# Fitting a helical minibinder to a Rieske protein

The surface covered by this binder is a patch of strands and loops where tryptophans and prolines sit among charged side chains. It belongs to a Rieske (2Fe-2S) protein from Actinomycetes, and the 80-residue minibinder faces it with helices 3 and 4.

Target sequence: MTVGAARLVQVAALADVPLGWVLKVRVGSRELAVAHNEDGIYVMDNSCTHAGGPVGDTRLKEGCFVECPWHNSVFDVRTGAVVRGPARKELKAYDVTVQDGKIFVSLPD

Starting binder: SRLRELFRRVVRGDPDARRAAIREVRRIAESTSSPRVRRYAQALARQAEHLDPDDEETFRKQAENILEYLREFLEALAAQ

Folding the sequences together gives this model.
Amino acid sequence: MTVGAARLVQVAALADVPLGWVLKVRVGSRELAVAHNEDGIYVMDNSCTHAGGPVGDTRLKEGCFVECPWHNSVFDVRTGAVVRGPARKELKAYDVTVQDGKIFVSLPD
Amino acid sequence: SRLRELFRRVVRGDPDARRAAIREVRRIAESTSSPRVRRYAQALARQAEHLDPDDEETFRKQAENILEYLREFLEALAAQ
């Protein structure tokens, strides 16, 4: 019997995500947002849950918030939680591993 | 600076200034060797493209955000 396993997928090089930045990346058909703050690296879906605006390629606010530039919804990058609407649903956040200067996320098969 | 004056007009809802601002920051993004200048130029262009002057509350927040990014952009320009 085969058991399905999550796999680690490289999404960015650490050097490509400056401190205080949120980098948009494409991994296959997914767009993800990679945030770099003082505490580490956080990865979430790039598409704002309000109307699909891109949260990546933006700067972090107050070290932990990302703001969608379309309608100014704000999310906590650590959890994906909505801080300020009009979005009402959290961004999906991913499990992150940083190894040898590379950023990986755990994706289901 | 000339960019500051242009973006002042953008955040007042001037559509000609908006088009000119987008054109100018994209030109800078394509010609600069500074990754920080490029990142902020591209961010300003995308934000200006999605301004919604017909929704007062949205526009106000967008304008505040644009001016904040403009400040960072001008600092990056001065440093290159």

Every structure and outcome here is computed, not measured. Each variant is made from the running best, initially the starting binder, and compared with it. Edits always name binder residues.

## Around the target's charged side chains

What do V10I, R18Q and K61Q do together? Binder V10 and R18, on helices 1 and 2, have no lasting target contact. Binder K61, on helix 4, rests against target N72, near the like charge of target R84.

Prediction: Computed binding goes down sharply, and the binder cannot be placed reliably. Losing the lysine's packing may outweigh any relief from repulsion, though the other edits could also be responsible.

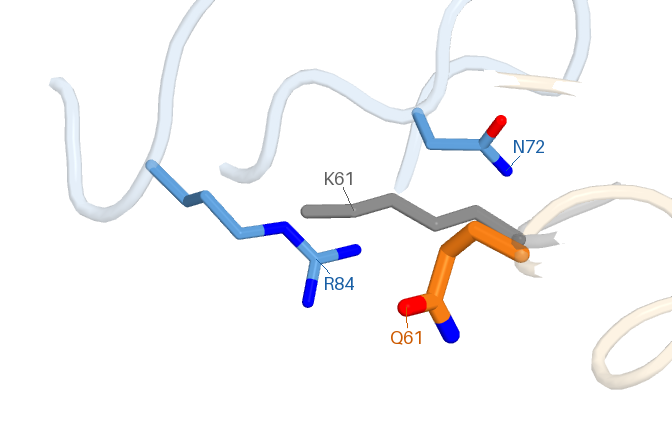
K61Q is overlaid on the earlier pose, with the old side chain gray, the new one orange, and target N72 and R84 blue. Each close-up shows one of several predicted models, with close polar atoms joined by dashes; the text counts only contacts that most of the models share.

How about R46H, Q47N and E56P? On helix 3, R46 hydrogen-bonds to the backbone of target D57, and Q47 grazes target P69. E56, on helix 4, makes no consistent contact.

Prediction: Computed binding goes far down, leaving no dependable pose. Histidine may miss the backbone that arginine reaches, or proline may disturb helix 4.

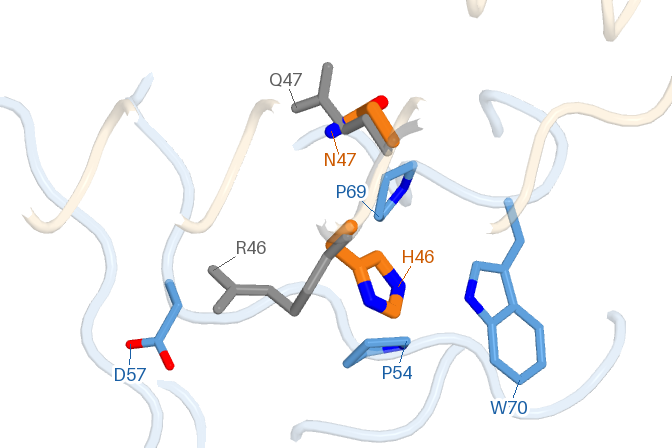
R46H and Q47N are overlaid on the earlier pose beside target P54, D57, P69 and W70.

What does Y69L do? This helix 4 tyrosine lies against target R59 and hydrogen-bonds to its backbone.

Prediction: Computed binding drops steeply, and the pose becomes uncertain. Leucine has neither a flat ring nor a hydroxyl, so it probably cannot reproduce those contacts.

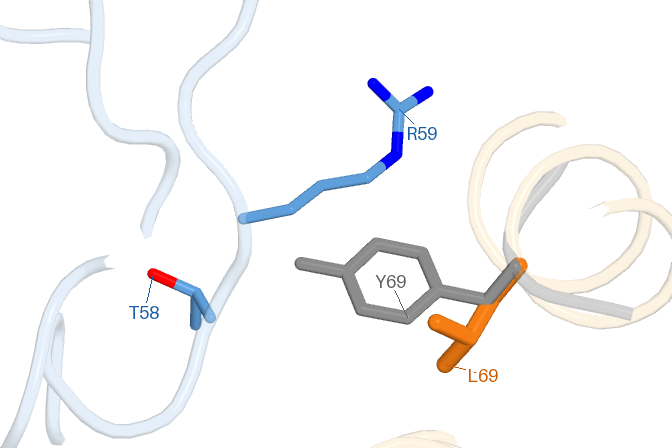
Y69L is overlaid on the earlier pose beside target T58 and R59.

What follows from Y40V, Q47M and E68Q? On helix 3, Y40 leans on target W21 and R59, while Q47 brushes target P69. E68, on helix 4, forms salt bridges with target R59 and K61.

Prediction: Computed binding goes down. Valine keeps only the W21 contact, methionine still just brushes P69, and glutamine hardly reaches target K61. Binder E72 gains a salt bridge to target R59, apparently too little to offset the combined losses.

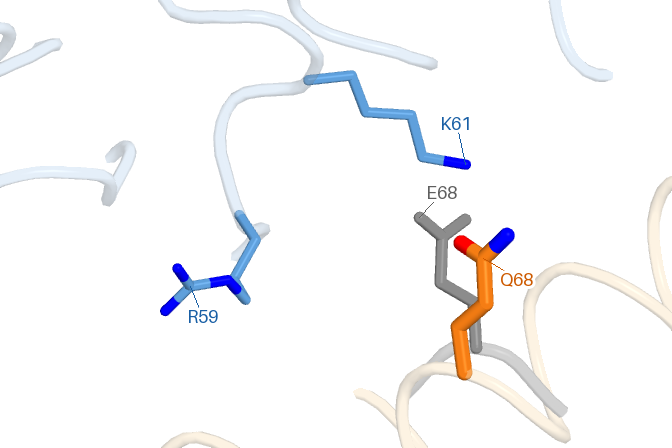
E68Q is shown with target R59 and K61.

How does N65E fare? The asparagine, on helix 4, hydrogen-bonds to target K61.

Prediction: Computed binding falls a long way, with no trustworthy pose. Glutamate might seem a natural partner for lysine, but target E67 is also nearby and may repel it.

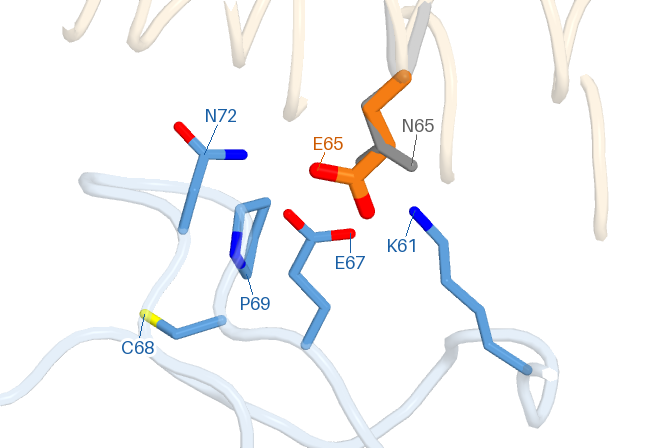
N65E is overlaid on the earlier pose near target K61, E67 and N72.

## The middle of helix 3

What happens with Q47Y? The binder's glutamine only skims P69, in a target loop.

Prediction: Computed binding goes up, and Q47Y is carried forward. The tyrosine settles against target P69, probably because an aromatic face offers the proline ring a broader surface than glutamine does.

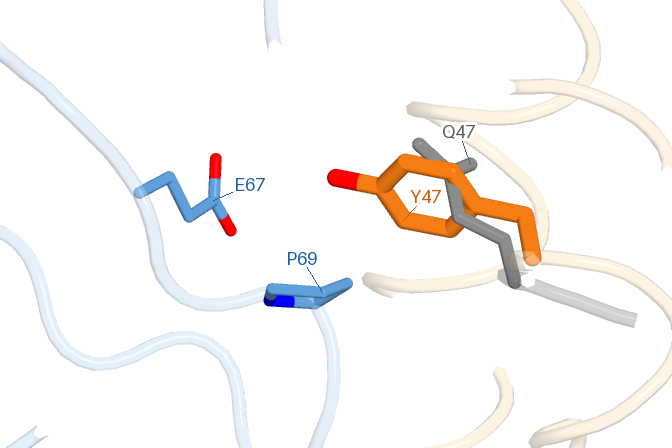
Q47Y is shown with target E67 and P69.

And A43N, one helical turn away? The alanine makes glancing contact with target D57.

Prediction: Computed binding goes down heavily, and no reliable pose emerges. A polar amide may be costly to bury here without suitable hydrogen-bond partners.

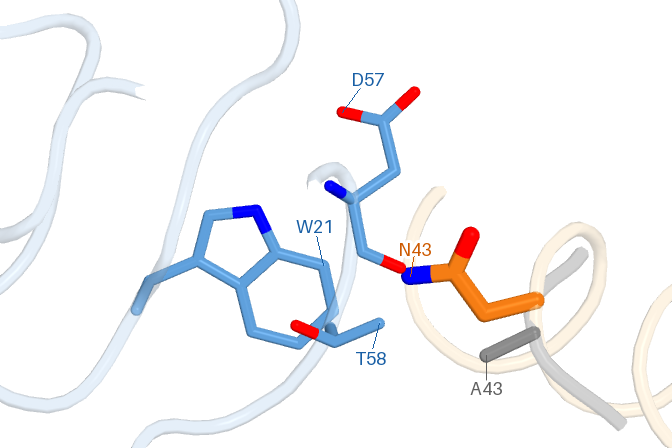
A43N is overlaid on the earlier pose beside target W21, D57 and T58.

## Helix 4 and the target backbone

What does Y69S change? It puts a small polar residue in place of the tyrosine that engages both the side chain and backbone of target R59.

Prediction: Computed binding goes down. Serine holds no lasting contact with the target, presumably because its hydroxyl sits too close to the helix to span the gap.

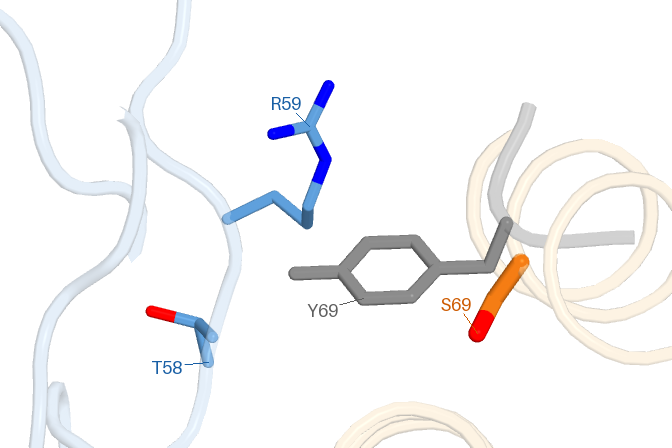
Y69S is shown with target T58 and R59.

What is the effect of Q62A? This helix 4 glutamine hydrogen-bonds to the backbone of target W70.

Prediction: There is a large fall in computed binding, and the binder's placement is unclear. Alanine's side chain cannot make that bond, which may help locate the helix against the loop.

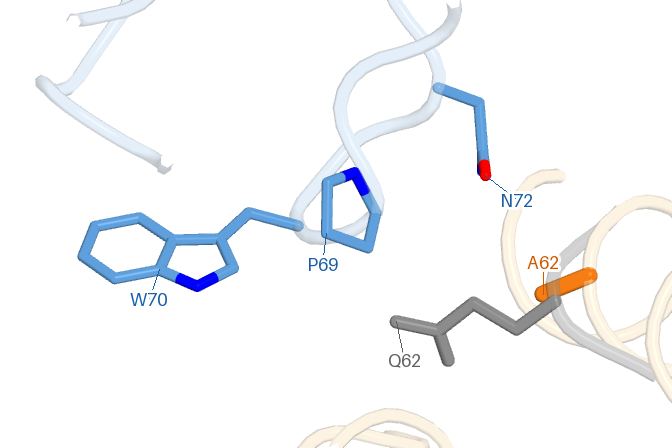
Q62A is overlaid on the earlier pose beside target P69, W70 and N72.

How does Y69F compare? It keeps the ring that lies on target R59 and removes the hydroxyl.

Prediction: Computed binding goes far down, without a convincing pose. A ring alone seems insufficient, which points to a role for the tyrosine's hydrogen bond to the target backbone.

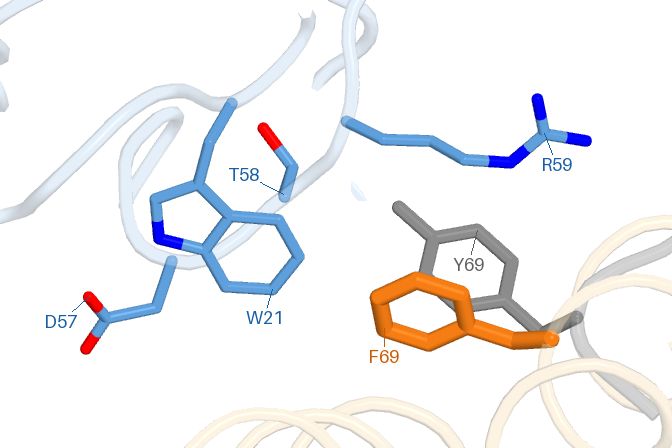
Y69F is shown with target W21, D57, T58 and R59.

What about Y69V? A short, branched side chain replaces the same tyrosine beside target R59.

Prediction: Down goes computed binding, again by a wide margin and with an uncertain pose. Valine probably lacks both the reach and the hydrogen bonding needed here, and the running best keeps its tyrosine.

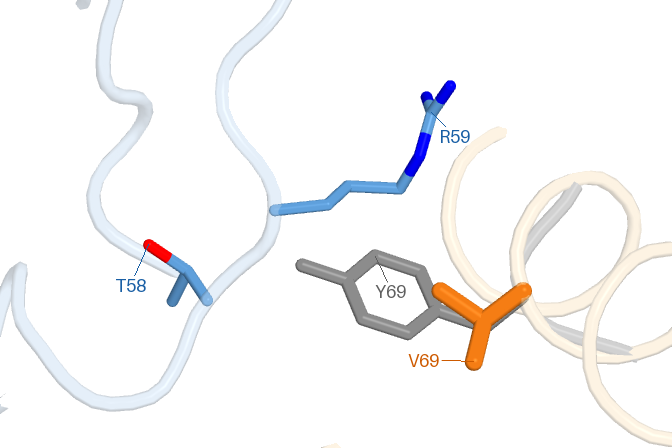
Y69V is overlaid on the earlier pose beside target T58 and R59.

## Along the target's loops

What comes of combining Q42L, R46Q and K61R? Binder Q42, on helix 3, has no regular contact, while binder R46 rests on target D57 and bonds to its backbone. Binder K61 lies against target N72 and R84.

Prediction: Computed binding goes up, and all three edits enter the running best. The new glutamine nestles against target P54 and P69 and hydrogen-bonds to the backbone of target G56 and D57. The leucine grazes D57, and the arginine keeps the lysine's contacts, including the nearby like charge. Position 46 changes its contacts most, but no edit can be credited alone.

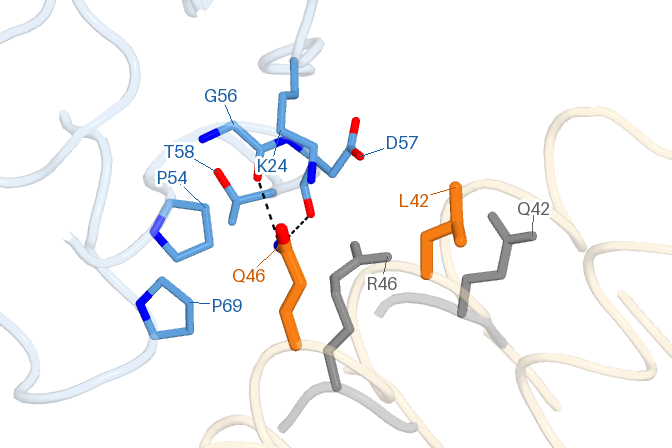
R46Q and Q42L are shown with target P54, G56, D57 and P69.

How does the interface respond to T58A? Binder T58, on helix 4, has a backbone hydrogen bond with target N72.

Prediction: Computed binding is about level, so the threonine stays. Alanine only brushes target N72, suggesting that the original contact contributes little.

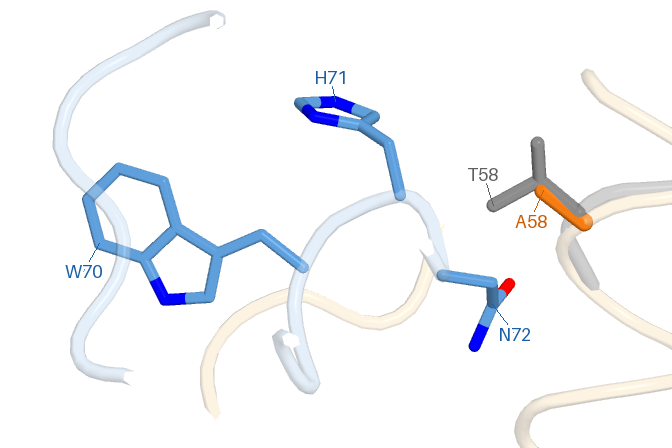
T58A is shown with target W70, H71 and N72.

## Across the target's strands

What does R39H do? This helix 3 arginine stretches over target P18 and W21.

Prediction: Computed binding goes down markedly. Histidine contacts target W21 and D57 but not P18, and binder Q46 loses its bonds to the backbone of target G56 and D57. The shorter side chain may change how the helix sits.

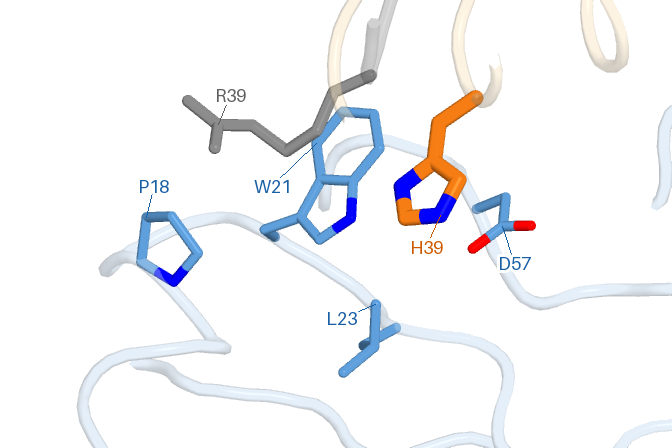
R39H is shown with target P18, W21, L23 and D57.

Where does A43L lead? In the running best, this alanine lightly touches target W21 and D57.

Prediction: Computed binding goes up substantially, and the edit is kept. Leucine presses against target T58, and binder Q46 and H50 gain hydrogen bonds to target W70. Meanwhile, binder R39 leaves target P18, and Q46 gives up its bonds to the target backbone. Since similarly sized asparagine fares poorly here, the likely benefit is filling the space with nonpolar surface.

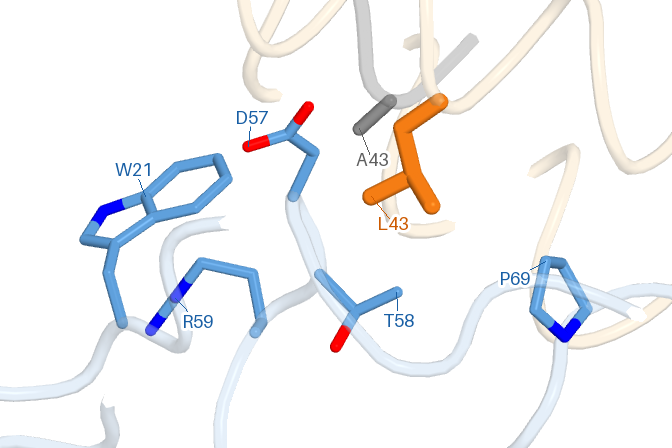
A43L is shown with target W21, D57, T58, R59 and P69.

What happens with E72D? The glutamate, on helix 4, forms a salt bridge with target R59.

Prediction: Computed binding hardly moves, and the glutamate is retained. The shorter aspartate scarcely reaches R59, so this bridge appears to add little.

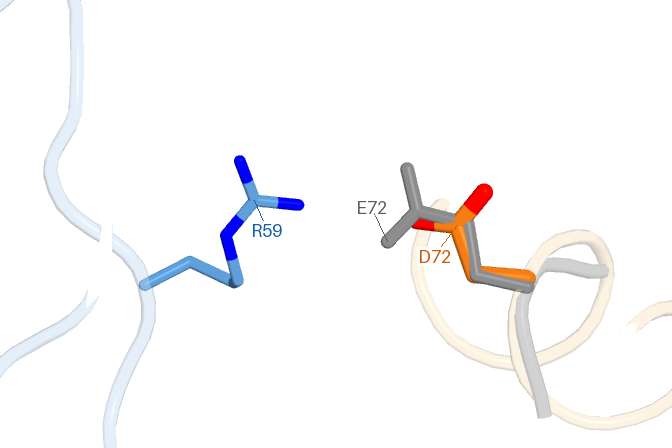
E72D is shown with target R59.

## The whole interface

The overall best design carries Q42L, A43L, R46Q, Q47Y and K61R. Its computed binding is far above that of the start, and its interface is confidently predicted.

Final binder: SRLRELFRRVVRGDPDARRAAIREVRRIAESTSSPRVRRYALLLAQYAEHLDPDDEETFRRQAENILEYLREFLEALAAQ

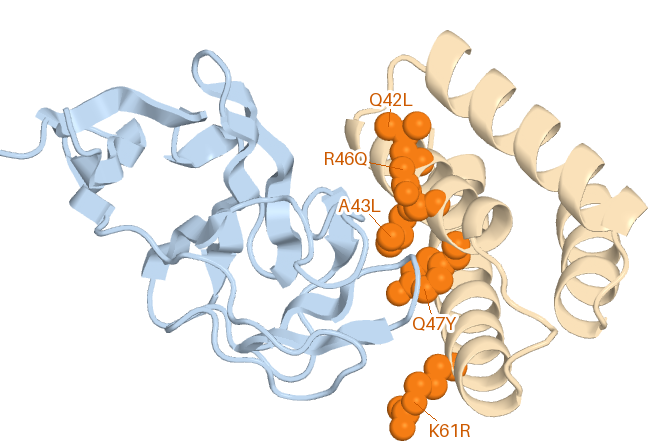
The final complex has the target in pale blue and the binder in pale orange, with side chains that differ from the start as orange spheres.

## What this target wants from a binder

On helix 3, the predictions favor a nonpolar leucine at 43 against target T58, and a tyrosine at 47 that covers target P69 and hydrogen-bonds to target E67. Each is supported by a single-edit variant. Glutamine at 46, tested only in combination, joins binder H50 in bonding to target W70. Binder R39 and Y40 supply a long side chain and an aromatic ring against target W21.

On helix 4, the predictions favor keeping the neutral amides: Q62 for the backbone of target W70, and N65 for target K61 and E67. At binder position 69, tyrosine outperforms leucine, serine, phenylalanine and valine, probably because it offers both ring and hydroxyl. In the final model it lies on target R59 and hydrogen-bonds to target K61.

Binder positions 58 and 72 tolerate the shorter side chains tried. The edits to avoid, as modelled, are asparagine at 43, histidine at 39, alanine at 62, glutamate at 65 and any of the tested replacements for the tyrosine at 69.